The target was a GCN5-related N-acetyltransferase from Thermanaerovibrio acidaminovorans. The site spanned helices, strands and loops, mixing aromatic, aliphatic and charged side chains.

Target sequence: MLSVKFKLLSPDDVGPDYVAWMNDPDVTRYLECRFRSYTEEDLRGFVRAMVDSGNNFLFGIYDGEKHVGNIKIGNVDWKHRYGDLGLVIGLKEYWGRGVATKAIDYCCSYAKCELGLRKLFAGIYDGNVGSLRAFLKCGFSKAGVLKEHRICGGTYVDELIVERLL

The binder was a 121-residue nanobody, numbered here sequentially rather than by an antibody scheme.

Starting sequence: QVQLVESGGGSVQAGGSLRLSCAASGYTGEMVVTAWFRQAPGKGDERVAVILMRSGYTNYADSVKGRFTISQDNAKNTVYLQMNSLKPEDTALYYCASVFRKSDGKTPLNWGQGTQVTVSS

Backbone model:
């Protein structure tokens, strides 16, 4: 059974694995970032922007020293006390091994206990069945569908919205 | 029931300073997160600053960066907003909101009533 750990990223945590999986089209298939390539400097800048935003909490997912993915509590609204989740499991050998479920559970606990949030959402591209399954296992439920909201594979696909009260 | 009481508001000339306090009364639990908001007449609410009480992480709205500082005194269950180099556009009702962790693990949200800050030119 995998034991993964979570750490709020700083720019100094950007390493070659993170750069590699953000430039891998199989990894970024269901992510908005898939339309460009990224240097280490680009990703350090992104991480710095997340730290400085006050509304985005970007965690690295680690198996020992290995940086296997990221999960972000994003777009936090401090008045209404909600945020969204987005994640990437960057190392393919970790797919289908429960990492996403553990990451989502961790962020739900962090959002409630450290950020004082009462609700999280996620948007999931239609066809991303692994992501949907992970969120449902973590107590999220279907909230709605944004019709033809994203381009994926040369066509417009629906985006399923899931949510959880914490 | 927790009550949050803001203090330190008032009138000040442009360029001046004020220090606002957000103090919890009637409660012995742990503050988790505190934010300061402001509402100017005819405008929506703006989140001015936020502090995560355990980590000490802080963040500010762009309009106040470099001029305002949020800080905490854990022993007193109090959060401060130091406001320097005040401008007339900082005129607003300032209010705090805090999430507390109770002994039963619940994390209720509490709002203060607000304190008026008026900056004259």
């Amino acid at each position: 059974m995998l034991s993964v750990k979570f750490k709020l990223l700083s720019p100094d945590d950007v390493g070659p694995d993170y750069v590699a999986w953000m430039n891998d089209p199989d990894v970024t298939r269901y992510l908005e970032c898939r339309f460009r390539s990224y240097t280490e400097e680009d990703l350090r800048g992104f991480v710095r922007a997340m730290v400085d935003s006050g509304n985005n909490f970007l965690f690295g997912i680690y198996d020992g020293e290995k940086h296997v993915g990221n999960i972000k509590i994003g777009n936090v609204d401090w008045k209404h006390r909600y945020g969204d989740l987005g994640l990437v499991i960057g190392l393919k050998e970790y797919w289908g091994r429960g990492v996403a479920t553990k990451a989502i559970d961790y962020c739900c606990s962090y959002a409630k206990c450290e950020l004082g949030l009462r609700k999280l959402f996620a948007g999931i591209y239609d066809g991303n069945v692994g992501s949907l399954r992970a969120f449902l296992k973590c107590g999220f439920s279907k909230a709605g569908v944004l019709k033809e909201h994203r381009i994926c594979g040369g066509t417009y696909v629906d985006e399923l919205i899931v949510e959880r009260l914490l | 029931q927790v009550q949050l009481v803001e203090s330190g508001g008032g009138s000040v000339q442009a360029g001046g300073s004020l220090r606002l306090s957000c103090a919890a009364s009637g409660y012995t639990g742990e503050m988790v997160v505190t934010a300061w908001f402001r509402q100017a007449p005819g405008k929506g609410d703006e989140r001015v600053a936020v502090i995560l009480m355990r980590s000490g992480y802080t963040n500010y709205a762009d309009s106040v960066k470099g001029r305002f500082t949020i800080s905490q005194d854990n022993a007193k269950n109090t959060v401060y907003l130091q406001m320097n180099s005040l401008k007339p556009e900082d005129t607003a009702l300032y209010y705090c909101a805090s999430v507390f962790r109770k002994s039963d693990g619940k994390t209720p949200l509490n709002w203060g009533q607000g304190t008026q800050v008026t900056v004259s030119s």

All structures and effects on binding came from computation, and none was measured in an experiment. Each mutant was built from, and compared with, the best design so far, called the parent sequence. The starting nanobody could not be placed reliably on the target.

Ser55Arg changed a serine in the binder's CDR2 loop, whose contacts were therefore unknown. Introducing it was predicted to leave binding about the same. The arginine lay against target Tyr110 and formed a salt bridge with Glu114, but these contacts brought no clear benefit, and serine stayed.

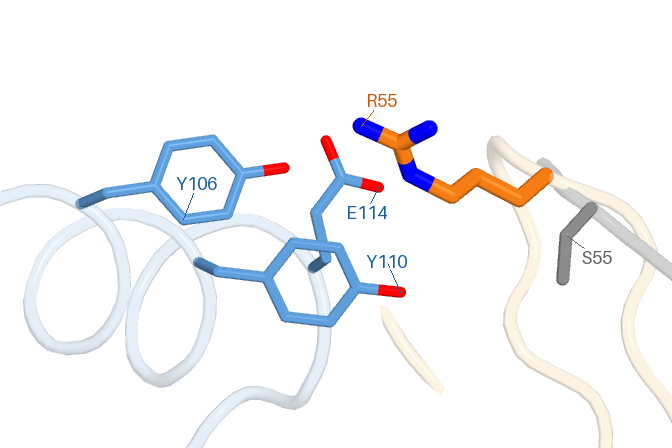
Ser55Arg, with the old side chain in gray, the new one in orange, and target Tyr106, Tyr110 and Glu114 in blue. The close-ups each come from a single predicted structure, whose polar contacts are dashed; the description keeps to bonds found in a majority of the models.

Pro108Glu replaced a CDR3 proline, also with no assignable contacts. Next to the parent sequence, this mutant was predicted to bind better, and it became the new parent. The glutamate only grazed target Arg81, so direct contact explained little. A negative charge near that arginine may have helped, as may freeing the backbone from proline's ring.

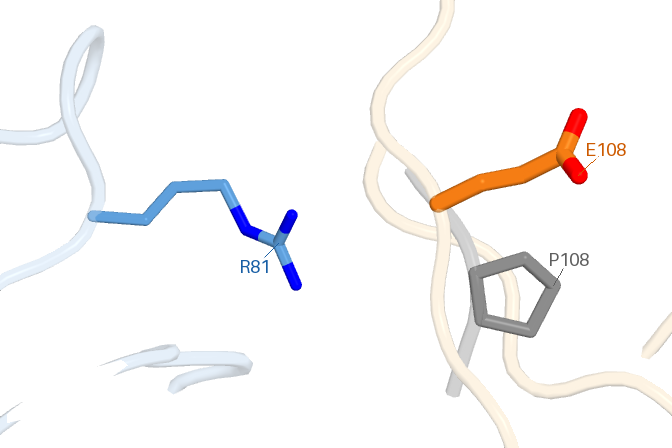
Pro108Glu with target Arg81.

Val33Thr put a hydroxyl on a CDR1 side chain that rested against target Trp78. Per the model, binding moved neither up nor down, and valine stayed. Threonine leaned on target Leu115 instead, while binder Leu52 left target Phe57 and binder Tyr57 lost its hydrogen bond to the backbone of target Val51. Threonine's valine-like shape probably made the exchange tolerable.

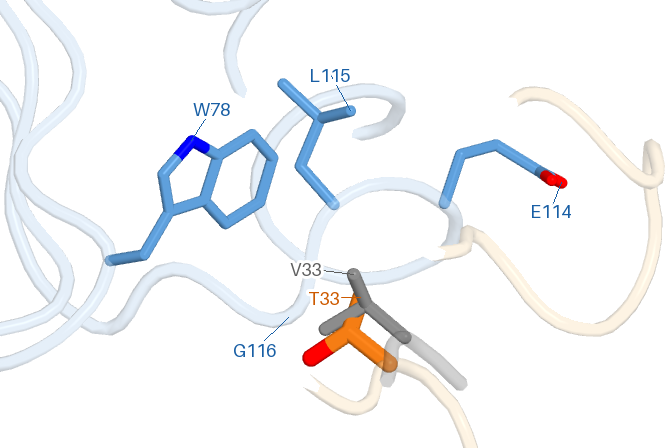
Val33Thr with target Trp78, Glu114, Leu115 and Gly116.

Leu109Asp replaced a CDR3 leucine that lay against target Arg81. Introducing it was predicted to raise binding, and it was carried forward. Aspartate kept the contact and added a salt bridge to Arg81, the likely source of the gain, since leucine could touch the arginine but not complement its charge. Binder Phe37 also met target Trp78, although the Leu52 contact with target Phe57 and the Tyr57 hydrogen bond to target Val51 were lost.

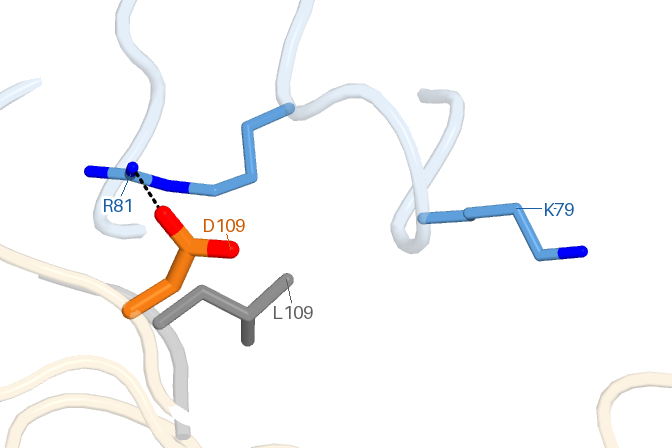
Leu109Asp with target Lys79 and Arg81.

Val32Phe enlarged a CDR1 residue that only skimmed the target from Cys113 to Gly116. The mutant was modelled to bind about as well as the parent sequence and was not kept. The ring settled on target Gly116, and binder Val33 reached target Leu115. However, binder Arg101 stopped packing against target Cys113, and binder Thr107 lost its hydrogen bond to target Arg81. Gains and losses may have cancelled.

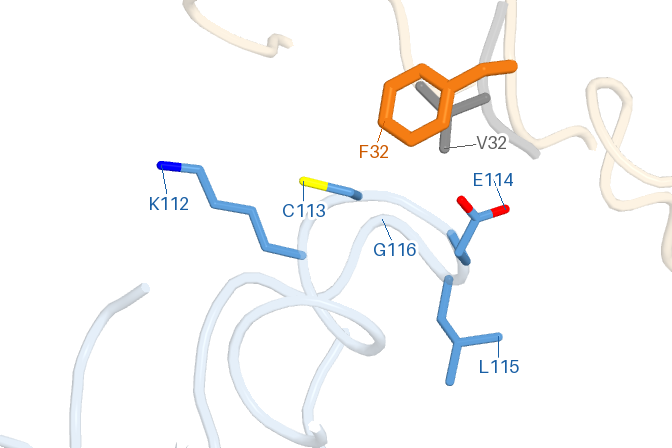
Val32Phe with the target stretch from Lys112 to Gly116.

Val33Met lengthened the CDR1 side chain beside target Trp78. Predicted binding moved downward. Methionine still touched Trp78, but two binder framework contacts disappeared: Phe37 with target Trp78, and Asp45 with target Lys79. The longer chain may have crowded the tryptophan and nudged the framework away.

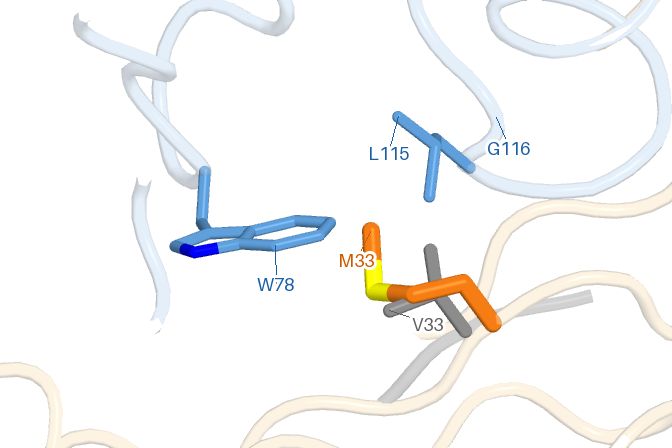
Val33Met with target Trp78, Leu115 and Gly116.

Val99Asn placed an amide where a CDR3 valine rested on target Arg81. Introducing it was expected to lower binding. Asparagine touched both Arg81 and Gly116 on the target, yet binder Thr107 lost its hydrogen bond to Arg81 and binder Asp109 no longer packed against it. A nonpolar neighbor may have helped position the arginine for those partners.

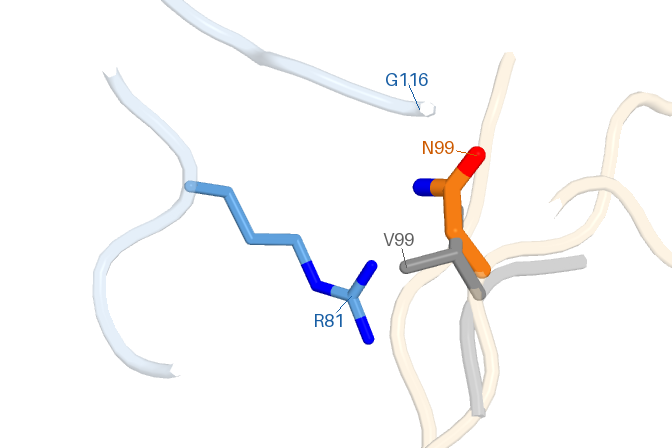
Val99Asn with target Arg81 and Gly116.

Asn59Gln extended a CDR2 residue that hydrogen-bonded to the backbone of target Asp52 and sat against Gly54. Next to the parent sequence, the mutant was predicted to bind worse. Glutamine stayed on Gly54 but bonded to the backbone of target Ser53 instead, and binder Thr107 lost its bond to target Arg81. Satisfying the longer amide may have shifted the binder.

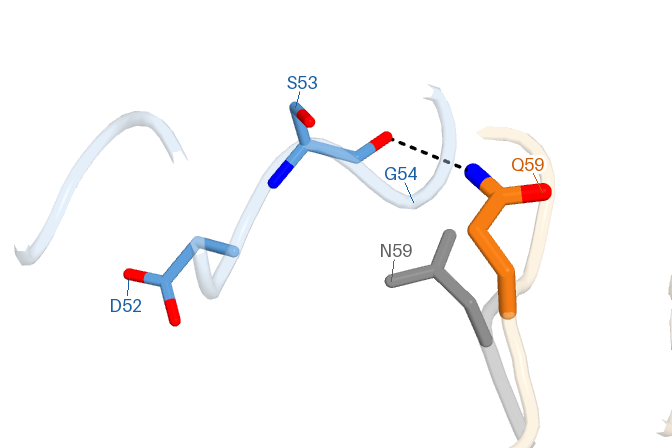
Asn59Gln with target Asp52, Ser53 and Gly54.

Asp109Lys reversed the charge of the CDR3 residue salt-bridged to target Arg81. Per the model, binding fell sharply. No reliable pose emerged, so there were no new contacts to inspect, but replacing an attractive pair with two positive charges was the likely cause.

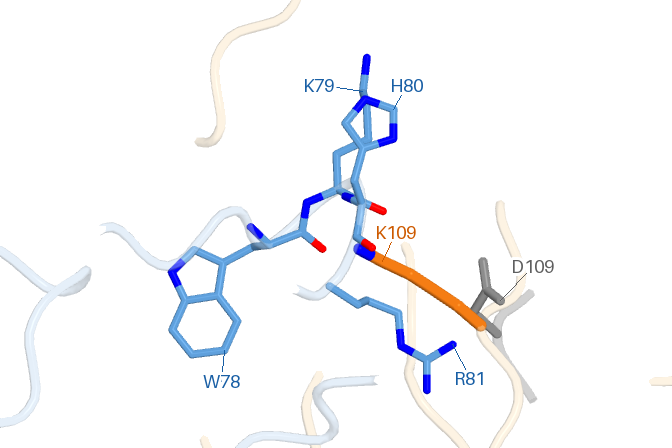
Asp109Lys laid onto the earlier design's pose, with target Trp78, Lys79, His80 and Arg81.

Asn59Lys put a long, positive side chain in place of the asparagine touching target Asp52 and Gly54. Introducing it was predicted to lower binding greatly, and the binder could no longer be placed with confidence. A nearby aspartate might seem inviting for lysine, but the original bond was to its backbone. The spot may have been poorly suited to accommodating a charge.

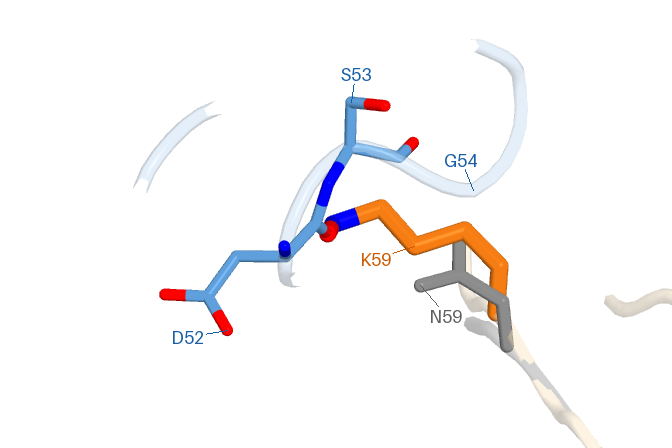
Asn59Lys with target Asp52, Ser53 and Gly54.

Val33Thr came up again, now in the parent carrying Asp109, where the valine still touched target Trp78. The two designs were modelled to bind about equally well, and valine was retained. Threonine again favored target Leu115, this time with no losses elsewhere, supporting the idea that compact, branched residues fit here.

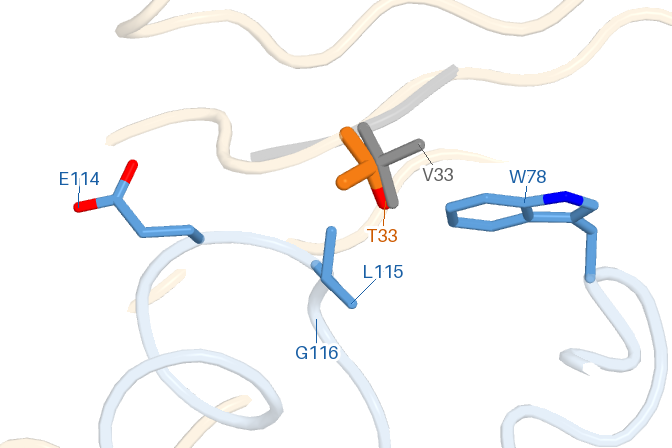
Val33Thr with target Trp78, Leu115 and their neighbors.

Asp109Trp exchanged the acidic partner of target Arg81 for a large aromatic residue. Computed binding moved downward. Tryptophan lay against Arg81 but could not form the salt bridge. Binder Tyr57 regained its bond to target Val51, while binder Asp45 and Thr107 lost contacts with target Lys79 and Arg81, respectively. As with leucine, packing alone seemed a poor substitute for opposite charge.

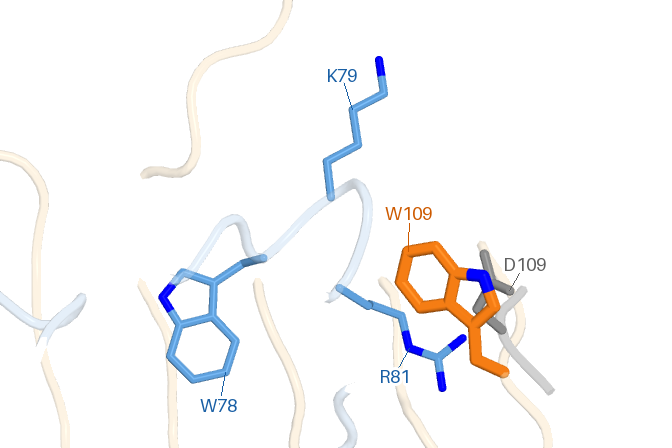
Asp109Trp with target Trp78, Lys79 and Arg81.

Val99Asp put an acid in place of the CDR3 valine against target Arg81. Introducing it was predicted to weaken binding severely, and no dependable pose remained. Together with the asparagine result, this suggested a need for nonpolar packing at position 99. Aspartate may have been costly to strip of water, or repelled by binder Asp109, which already engaged that arginine.

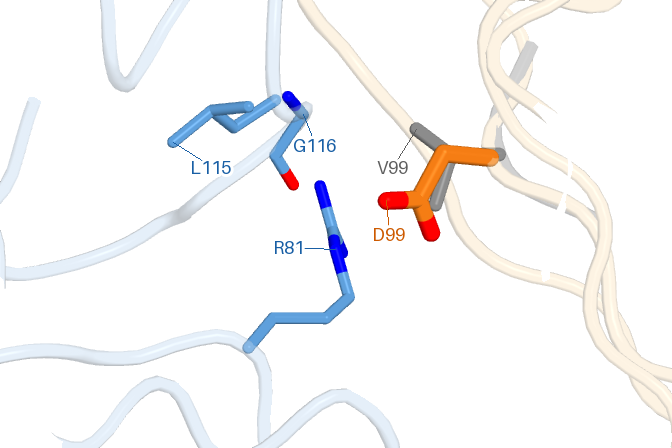
Val99Asp laid onto the earlier design's pose, with target Arg81, Leu115 and Gly116.

Arg101Leu replaced a CDR3 arginine that lay against target Cys113 and hydrogen-bonded to its backbone. Next to the parent sequence, this mutant was predicted to bind far better, and it became the new parent. Leucine kept the packing without the hydrogen bond. Binder Val33 gained contact with target Leu115, and binder Arg54 with target Cys113 and Glu114. A shorter, uncharged residue plausibly let the neighboring loops settle closer to this helix.

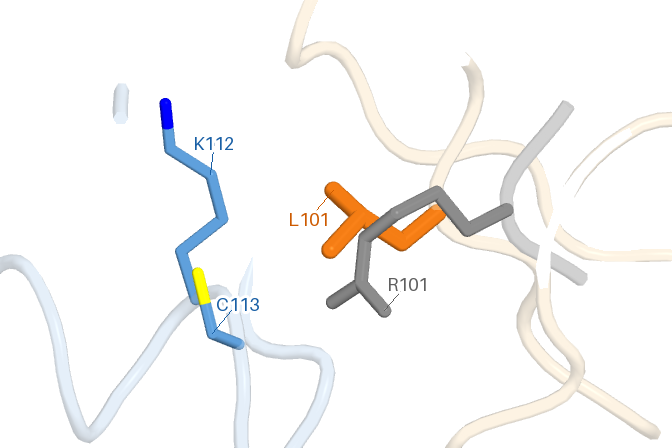
Arg101Leu with target Lys112 and Cys113.

Asp109Lys was then made in the Leu101 parent, where the aspartate still paired with target Arg81. Modelled binding dropped steeply, again without a trustworthy pose. The improvement at position 101 apparently could not offset like charges meeting at Arg81.

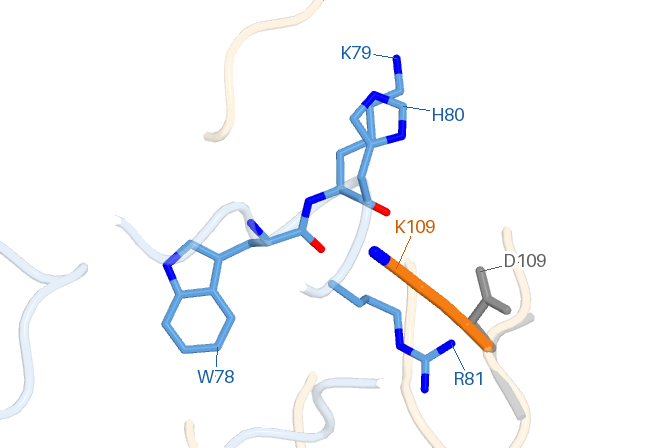
Asp109Lys overlaid on the earlier design's pose, with target residues Trp78 to Arg81.

Glu108Asp shortened the CDR3 acid that brushed target Arg81. Introducing it was predicted to leave binding intact, and glutamate stayed. Aspartate made similarly slight contact. Both acids supplied a negative charge and both lacked proline's constraint, so either explanation for the earlier gain remained possible.

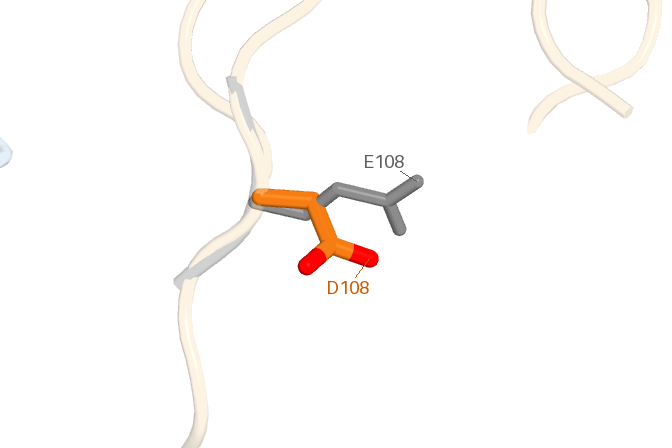
Glu108Asp, with no target residue close enough to be drawn.

Leu52Met changed a CDR2 residue nestled against target Trp78 and Leu115. The mutant was expected to bind worse than the parent sequence. Methionine reached target Phe57, Tyr110, Glu114 and Leu115 but left Trp78, and binder Arg54 came away from target Cys113. The wider reach apparently did not make up for leucine's fit against the tryptophan.

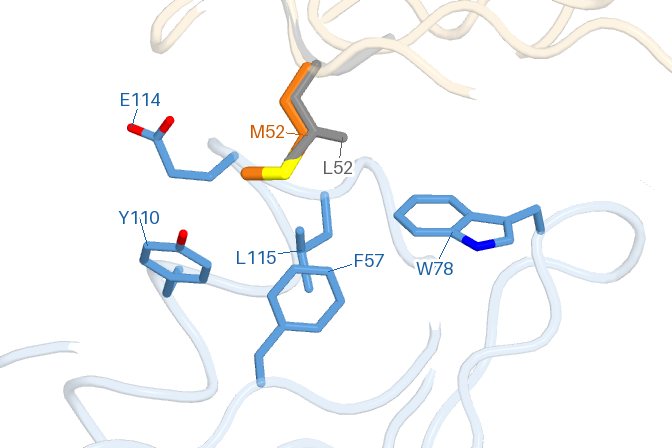
Leu52Met with target Phe57, Trp78, Tyr110, Glu114 and Leu115.

Asn59Met removed the amide that bonded to the backbone of target Asp52 beside Gly54. Per the model, binding stayed about level, and asparagine was retained. Methionine touched target Gly54 and Trp78, while binder Arg54 lost its packing against target Glu114. New nonpolar contact may have compensated for the missing hydrogen bond, which suggested that length alone did not explain the glutamine and lysine results.

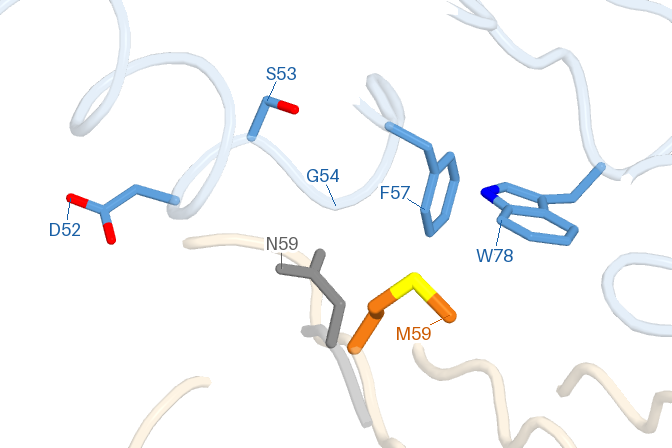
Asn59Met with target Asp52, Ser53, Gly54, Phe57 and Trp78.

The best design overall was Arg101Leu + Pro108Glu + Leu109Asp, with all three mutations in CDR3. It was predicted to bind far better than the start and had a confidently modelled interface.

Final sequence: QVQLVESGGGSVQAGGSLRLSCAASGYTGEMVVTAWFRQAPGKGDERVAVILMRSGYTNYADSVKGRFTISQDNAKNTVYLQMNSLKPEDTALYYCASVFLKSDGKTEDNWGQGTQVTVSS

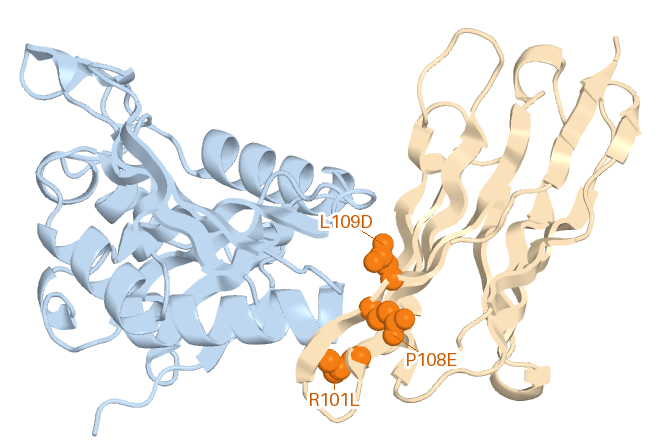
The final complex, with the target in pale blue, the binder in pale orange and the mutated side chains as orange spheres.

The predictions favored a binder that surrounded target Arg81 with a salt-bridging acid at 109, a nonpolar valine at 99 and a hydrogen bond from Thr107, with either acid nearby at 108. At the target helix, they favored leucine over arginine at binder position 101 against Cys113, alongside a salt bridge from binder Arg54 to target Glu114.

Target Trp78 was best accommodated by a compact, branched residue at binder position 33 and leucine at 52, supported by Phe37, Arg47 and Val50, while binder Asp45 paired with target Lys79. Binder position 59 accepted asparagine or methionine. The changes to avoid, by these predictions, were lysine at 59 or 109 and aspartate at 99 above all, followed by methionine at 33 or 52, glutamine at 59, asparagine at 99 and uncharged bulk at 109.